Design review of a minibinder against 7,8-dihydroneopterin aldolase

The target was 7,8-dihydroneopterin aldolase: MNFNLATIKIKNLRLRTYIGINEDEIKNKQDVVVNVKIDYDAEKATNTDDMSDALNYKTITKAIIKLVEDNRFSLLEKLTADVLSIAAEHSSVRYAEVEVDKPHALRFSDSVSLTLSCNKTG

The starting binder was: METVTYQGKEYKVKNIEFYEDGFKVTFEDGEYFYDYEKNPDFDVFDGWSDEELLDRAAWLAAWGIYDERKKEENQ

Co-folded model of the target and the binder:
């Protein structure tokens, strides 16, 4: 039996970090909401029943938390790309998509968000 | 009793209760339930101290109740 791609979603991961180069942005953390979608090939894990062959969403989530909260970012694009790199790292991943929302971000608007994605289809 | 400040508003925490499906924070003037079905399970913070976990729970709930109240003001 062969399985199609499996999907993991990390929903509404609320974190805070430094984003930007303005004086207020350097001194004050901003809230972000991270959403991740990962499509991956689960065939190997289902054939071996080995946890080392399975995509571990908790490990991915912990790595994202550490990346985001232990660092500083000048650009939302860099933050989003770094999160995407974590989400797409495992060799079983075929598609990853990351959205980072800044719900309190701009003085002239309610929010700003950025979505980046990648295909690893071979 | 701890006070959490979120977006310039103060939320006085009376109690935090953990369940299998989420956690509930009771504030002096309201309460909020953080649902693990819609949000990450709290065990993604398993390396954190009890104090850090409680502080994060309070902050998440303050954010949540702030959003609920803001939506109500806009209706």
């Amino acid at each position: 039996m062969n399985f199609n791609l499996a999907t993991i979603k990390i929903k509404n991961l609320r974190l805070r970090t430094y984003i930007g180069i303005n004086e207020d942005e350097i001194k004050n953390k901003q809230d972000v909401v991270v959403n991740v979608k990962i499509d991956y090939d689960a065939e190997k894990a289902t054939n071996t029943d080995d946890m080392s062959d399975a995509l571990n969403y908790k490990t991915i989530t912990k790595a994202i938390i550490k990346l985001v909260e232990d660092n500083r970012f000048s650009l939302l694009e860099k933050l989003t790309a770094d999160v995407l790199s974590i989400a797409a790292e495992h060799s079983s991943v075929r598609y990853a998509e990351v959205e980072v929302d800044k719900p309190h971000a701009l003085r002239f608007s309610d929010s700003v968000s950025l979505t980046l994605s990648c295909n690893k289809t071979g | 009793m701890e006070t959490v400040t979120y977006q310039g508003k103060e939320y006085k925490v009376k109690n935090i209760e953990f369940y299998e499906d989420g956690f509930k924070v009771t504030f002096e003037d309201g309460e909020y339930f953080y649902d693990y079905e819609k949000n990450p399970d709290f065990d993604v913070f398993d390396g954190w101290s009890d104090e850090e976990l409680l502080d994060r729970a309070a902050w998440l709930a303050a954010w949540g109740i702030y959003d609920e109240r803001k939506k109500e003001e806009n209706q």

All structures and all gains or losses in binding described here were computed predictions, and none was checked by experiment.

The first mutant combined V44D and W59K. The binder's loop residue Val44 had rested against target Thr61 and Ile65, and its helix residue Trp59 against target Arg14, Leu15 and Arg16. The pair was predicted to be strongly deleterious, and no reliable bound arrangement emerged. Putting charges at two hydrophobic contacts probably cost too much packing.

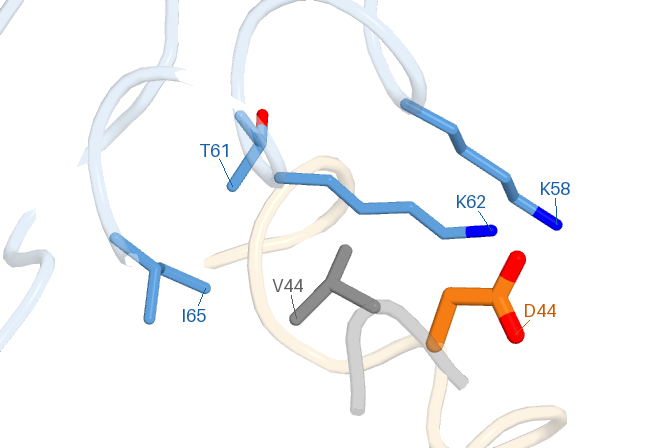
V44D overlaid on the earlier pose, with the old side chain gray, the new one orange, and target Lys58, Thr61, Lys62 and Ile65 blue. Throughout, dashed lines are the polar contacts of just the one model drawn; only those that persist from model to model count as bonds in the text.

N39Q and D43Y altered the binder loop, where Asn39 had hydrogen-bonded to target Arg14 and Asp43 had formed a salt bridge with target Lys58. The prediction was strongly deleterious. The binder could not be placed with confidence, so any damage from the longer amide or the missing charge remained conjecture.

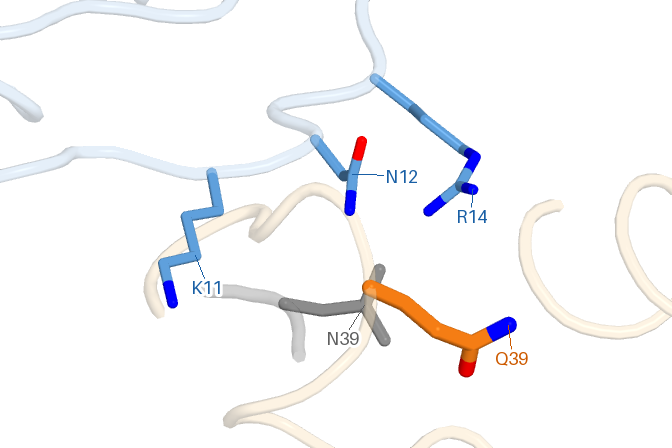
N39Q overlaid on the earlier pose, with target Lys11, Asn12 and Arg14.

F45L and W63S shrank two binder aromatics. Phe45 in the loop had touched target Ile65, while Trp63 on the helix had covered target Arg14, Asp31, Val33 and Pro103. This mutant was predicted to be severely deleterious and gave no dependable complex. Serine probably could not replace the broad tryptophan surface, although neither change was tested alone.

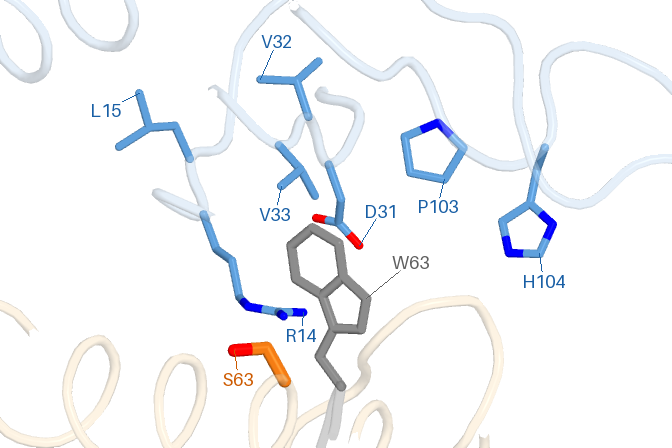
W63S among target Arg14, Asp31, Val33 and Pro103.

P40I came with R56E. Binder Pro40 had lain against target Lys11, Asn12 and Leu13, and the helix residue Arg56 had paired with target Glu69 while sitting near the like-charged target Arg16. Together the changes were predicted to be strongly deleterious, with no credible binding mode. Glutamate might have suited target Arg16 but repelled Glu69, and isoleucine might have distorted the loop.

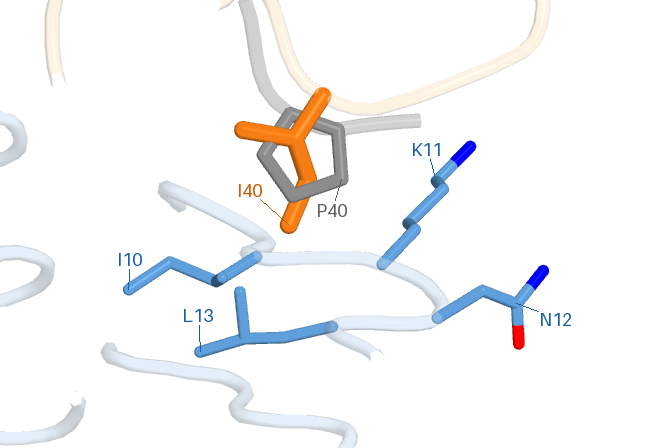
P40I beside target Ile10, Lys11, Asn12 and Leu13.

Q7K and P40S replaced binder Gln7, a loop residue touching target His104, and the same proline. The predicted effect was deleterious. Lys7 only grazed target Asp31 and His104, while Ser40 touched target Leu13 and made a backbone hydrogen bond with Lys11. Binder Asp67 gained a hydrogen bond to target His104, but binder Tyr6 lost its hold on that histidine, which may have outweighed the gains.

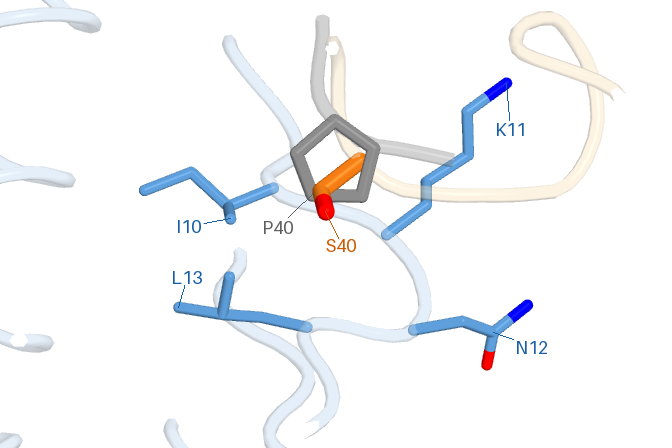
P40S with target Ile10 through Leu13.

P40V and R56K revisited the binder's contacts with target Lys11 through Leu13 and with Glu69. The combination was predicted to be strongly deleterious. Val40 retained only target Leu13, and binder Asp43 stopped packing against target Lys58. Lys56 kept the salt bridge and added a hydrogen bond to the backbone of target Arg14. Reduced loop packing was a possible cause, though the contacts hardly explained so large a loss.

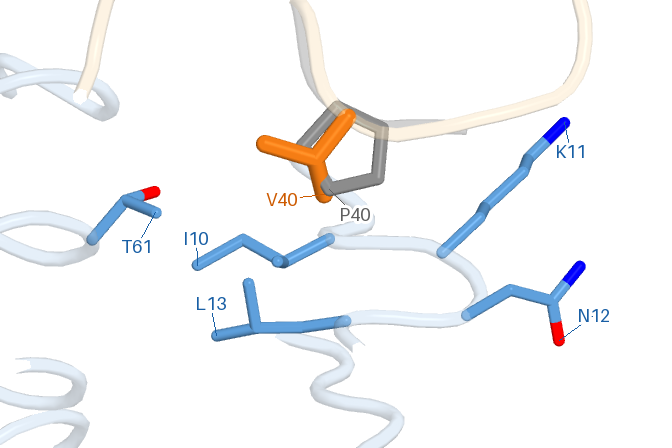
P40V near target Ile10 through Leu13 and Thr61.

G47D and E72A changed a loop position and a helix position on the binder, neither in steady contact with the target. They were predicted to be beneficial, and this mutant replaced the starting design as the current lead. Asp47 brushed target Lys62, and Ala72 made no lasting contact. Binder Asp43 lost target Lys58, and binder Val44 lost target Ile65. Extra negative charge near the target's lysines may have helped, but the contacts did not clearly explain the gain.

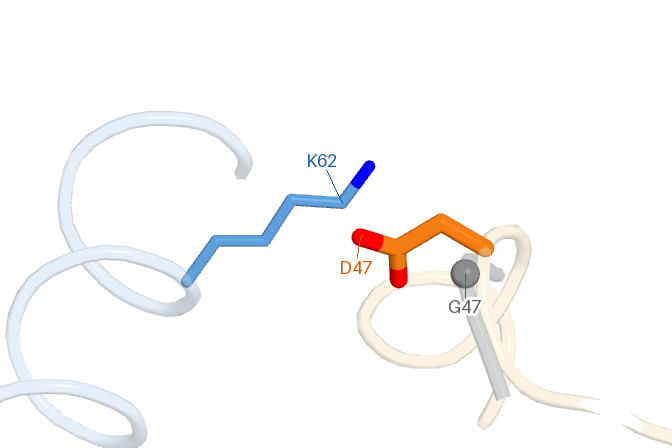
G47D and target Lys62.

Y6F and D41L followed. On the binder's first strand, Tyr6 had packed against and hydrogen-bonded to target Asp31 and His104, while the loop residue Asp41 had just reached target Tyr57. The mutant was predicted to be strongly deleterious. Phe6 kept the packing without the hydrogen bonds. Leu41 met target Ile10 and Leu13, but the loop lost its bonds to target Asn12 and Arg14. Either set of polar losses could have been responsible.

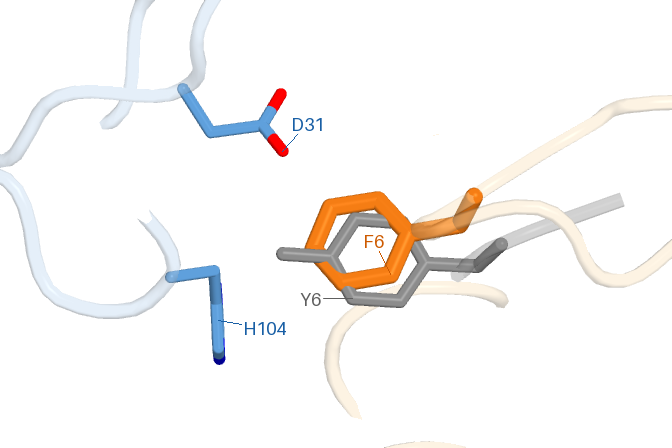
Y6F with target Asp31 and His104.

P40G and D41P moved the proline one step along the binder loop. Pro40 had contacted target Lys11 through Leu13, and Asp41 had skimmed target Tyr57. The prediction was beneficial, and both changes joined the current lead. Pro41 now lay against target Leu13, with Gly40 lightly touching target Lys11 and Asn12. Binder Asn39 bonded to target Arg14 through a backbone interaction, and packing against target Lys58 and Ile65 returned. Flexible glycine beside rigid proline may have seated the loop better.

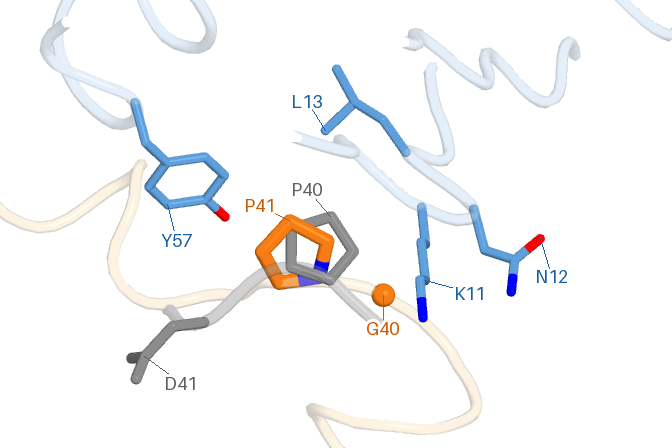
P40G and D41P with target Lys11, Asn12, Leu13 and Tyr57.

D46E and R56E altered the binder's salt bridges from Asp46 to target Lys58 and Lys62 and from Arg56 to target Glu69. A strongly deleterious effect was predicted, with no trustworthy placement of the binder. Both mutants containing R56E had ended this way, consistent with repulsion from target Glu69, but each carried a second change.

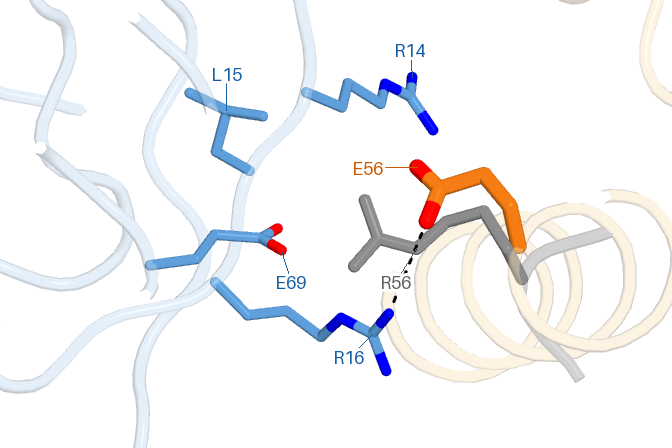
R56E near target Arg14, Leu15, Arg16 and Glu69.

In the next mutant, N39V replaced the binder residue with the backbone bond to target Arg14, and V44T put a hydroxyl where valine had met target Thr61 and Ile65. It was predicted to be strongly deleterious. Val39 kept its bond, but Thr44 merely grazed target Lys62, and the loop lost links to target Asn12 and Lys58. The valine site appeared to suit a polar group poorly, even at similar size.

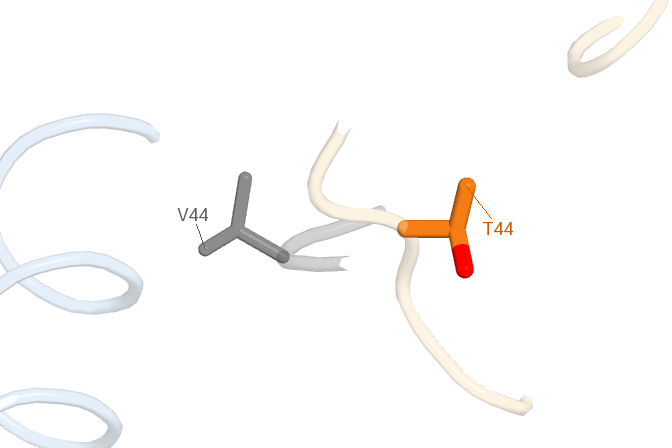
V44T with the old binder overlaid on the new pose and no target residue near enough to draw.

P41F and V44D replaced binder Pro41, which had touched target Leu13, and Val44, which had touched target Thr61 and Ile65. The predicted result was severely deleterious. Phe41 reached target Ile10, Leu13 and Thr61 and formed backbone bonds with Lys11 and Asn12. However, Asp44 scarcely met target Lys58, and binder Asp46 lost both salt bridges. The added contacts apparently could not offset the disruption farther along the loop.

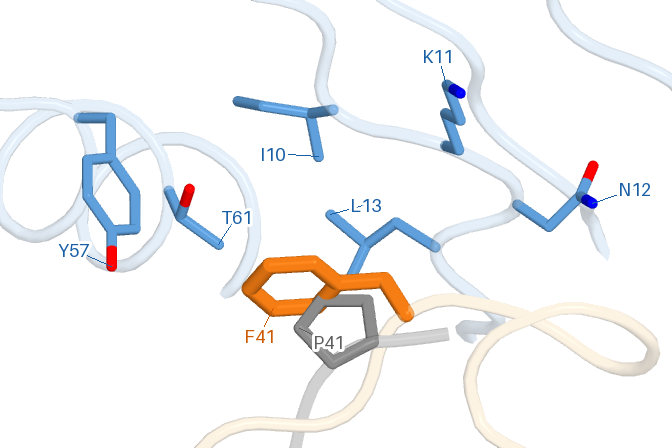
P41F among target Ile10 through Leu13, Tyr57 and Thr61.

R56K and L60F both lay on the binder helix, where Arg56 had paired with target Glu69 and Leu60 had leaned on target Arg14. They were predicted to be strongly deleterious, leaving the bound arrangement uncertain. Phenylalanine may have crowded the interface, or lysine may have been a poor substitute for arginine's broader charged group.

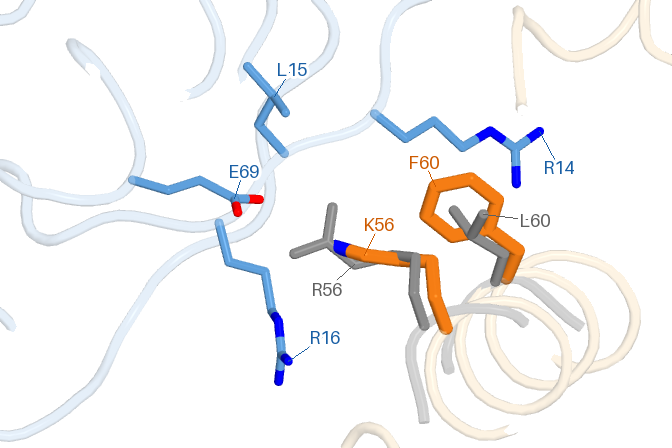
R56K and L60F with target Arg14, Leu15, Arg16 and Glu69.

D46S and D47S removed two charges from the binder loop. Asp46 had bridged target Lys58 and Lys62, and Asp47 had lightly touched the latter. This was predicted to be strongly deleterious. Neither serine held a steady contact, and binder Asp43 no longer packed against target Lys58, suggesting that these lysines needed acidic partners.

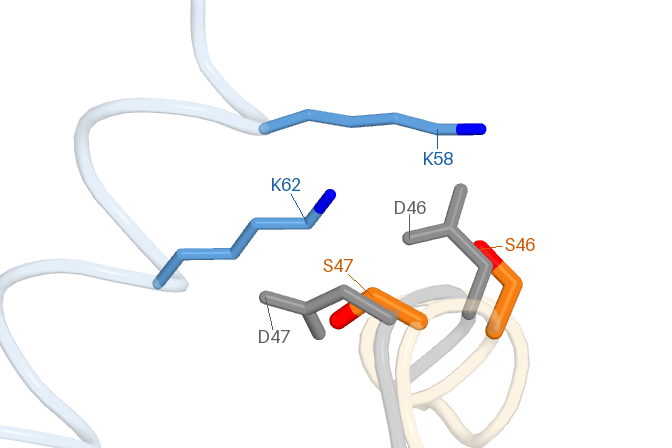
D46S and D47S beside target Lys58 and Lys62.

V44L and F45Y enlarged neighboring binder residues that had both touched target Ile65, with Val44 also meeting target Thr61. The prediction was strongly deleterious. Tyr45 stayed on target Ile65, but Leu44 lay against target Lys58 and Thr61. Binder Asp43 and Asp46 lost contacts with that lysine, and binder Trp59 lost target Arg14. The longer leucine may have displaced its neighbors.

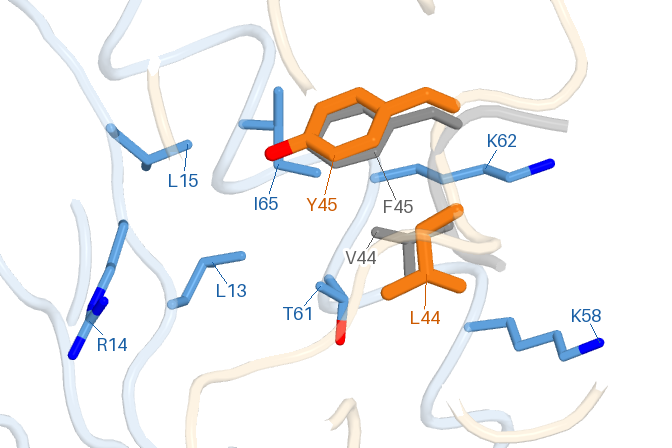
V44L and F45Y with target residues including Lys58, Thr61, Lys62 and Ile65.

E2I was then paired with F45Y. Binder Glu2 had no steady target contact, and Phe45 had rested on target Ile65. The pair was predicted to be beneficial and was carried into the current lead. Ile2 remained out of steady contact and Tyr45 kept the same partner, so the contacts did not explain the improvement. The tolerance of tyrosine here pointed to V44L as the likelier problem in the preceding mutant.

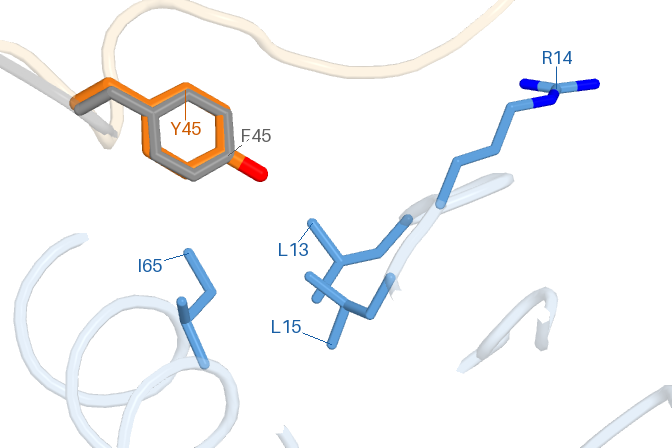
F45Y near target Leu13, Arg14, Leu15 and Ile65.

Q7N shortened the binder residue touching target His104, and P41D replaced a proline that by now only brushed target Lys11 and Leu13. The mutant was predicted to be strongly deleterious. Asn7 kept its contact, whereas Asp41 had no steady partner. Despite new salt bridges elsewhere, hydrogen bonds to target Asp31, Asn12 and Arg14 disappeared. The proline may have mattered mainly for loop shape.

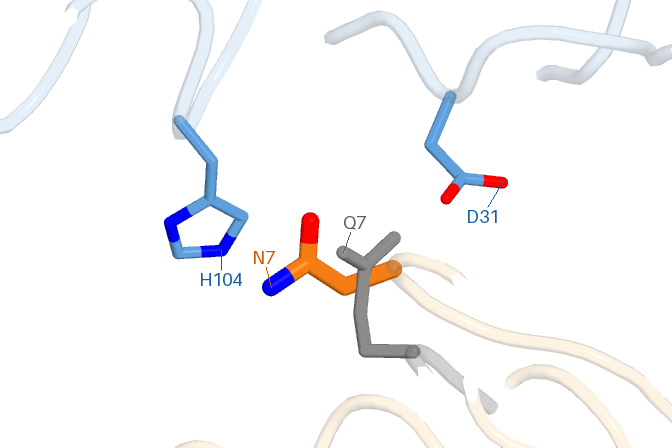
Q7N with target Asp31 and His104.

Q7M and V44I changed the binder's contacts with target His104 and with Thr61 and Ile65, respectively. They were predicted to be deleterious. Ile44 kept both partners, but Met7 made no lasting contact, and binder Asn39 lost its backbone bond to target Arg14. Either the missing histidine contact or the extra bulk in the loop could have accounted for the decline.

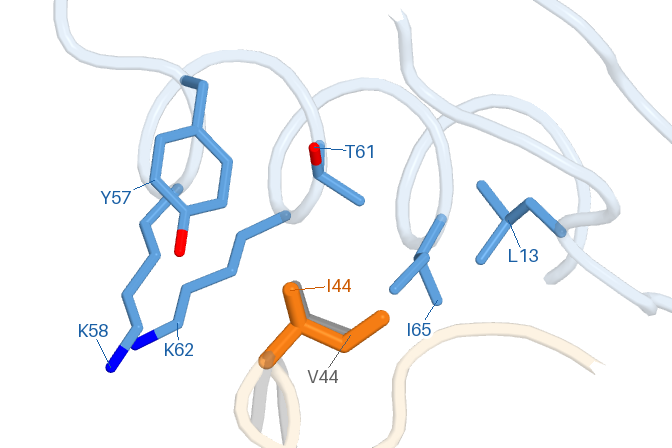
V44I among target Leu13, Tyr57, Lys58, Thr61, Lys62 and Ile65.

The best design overall carried E2I, P40G, D41P, F45Y, G47D and E72A. Together these were predicted to be strongly beneficial relative to the start, and the interface was modelled with confidence.

Its sequence was: MITVTYQGKEYKVKNIEFYEDGFKVTFEDGEYFYDYEKNGPFDVYDDWSDEELLDRAAWLAAWGIYDERKKAENQ

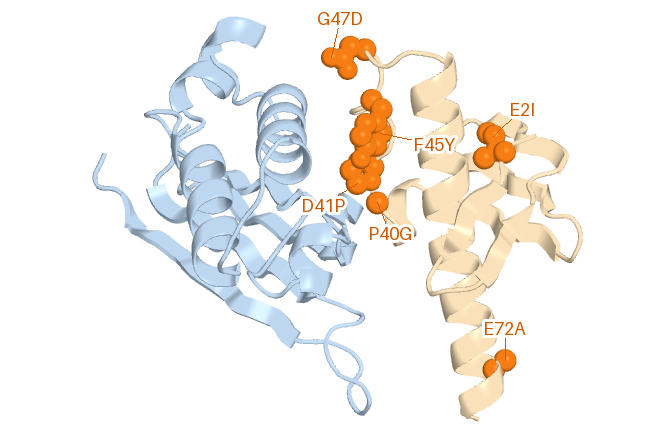
The final complex, with the target pale blue, the binder pale orange and the side chains that differ from the start as orange spheres.

The predictions favored a binder helix with large hydrophobic side chains, Trp59, Leu60 and Trp63, over the target's Arg14 to Arg16 strand and nearby Asp31, Val33 and Pro103. They also favored keeping binder Arg56 opposite target Glu69, Tyr6 hydrogen-bonded to target Asp31 and His104, and Gln7 against that histidine. In the binder loop, the preferred arrangement had Gly40 and Pro41 following the backbone bonds from Lys38 and Asn39 to target Asn12 and Arg14. It placed compact, nonpolar Val44 on target Thr61 and Ile65, with aromatic Tyr45 alongside. Acidic Asp46 and Asp47 both ended in salt bridges with target Lys62, Asp46 also reached target Lys58, and Asp43 hydrogen-bonded to target Tyr57.

The predictions disfavored mutants that made binder position 44 polar or larger, removed the acids at 46 and 47, replaced either interface tryptophan or Arg56, or dropped the Tyr6 hydroxyl. Bulky residues at binder position 41 added contacts without a predicted benefit. Because every mutant carried two changes, these preferences for individual positions remained inferences.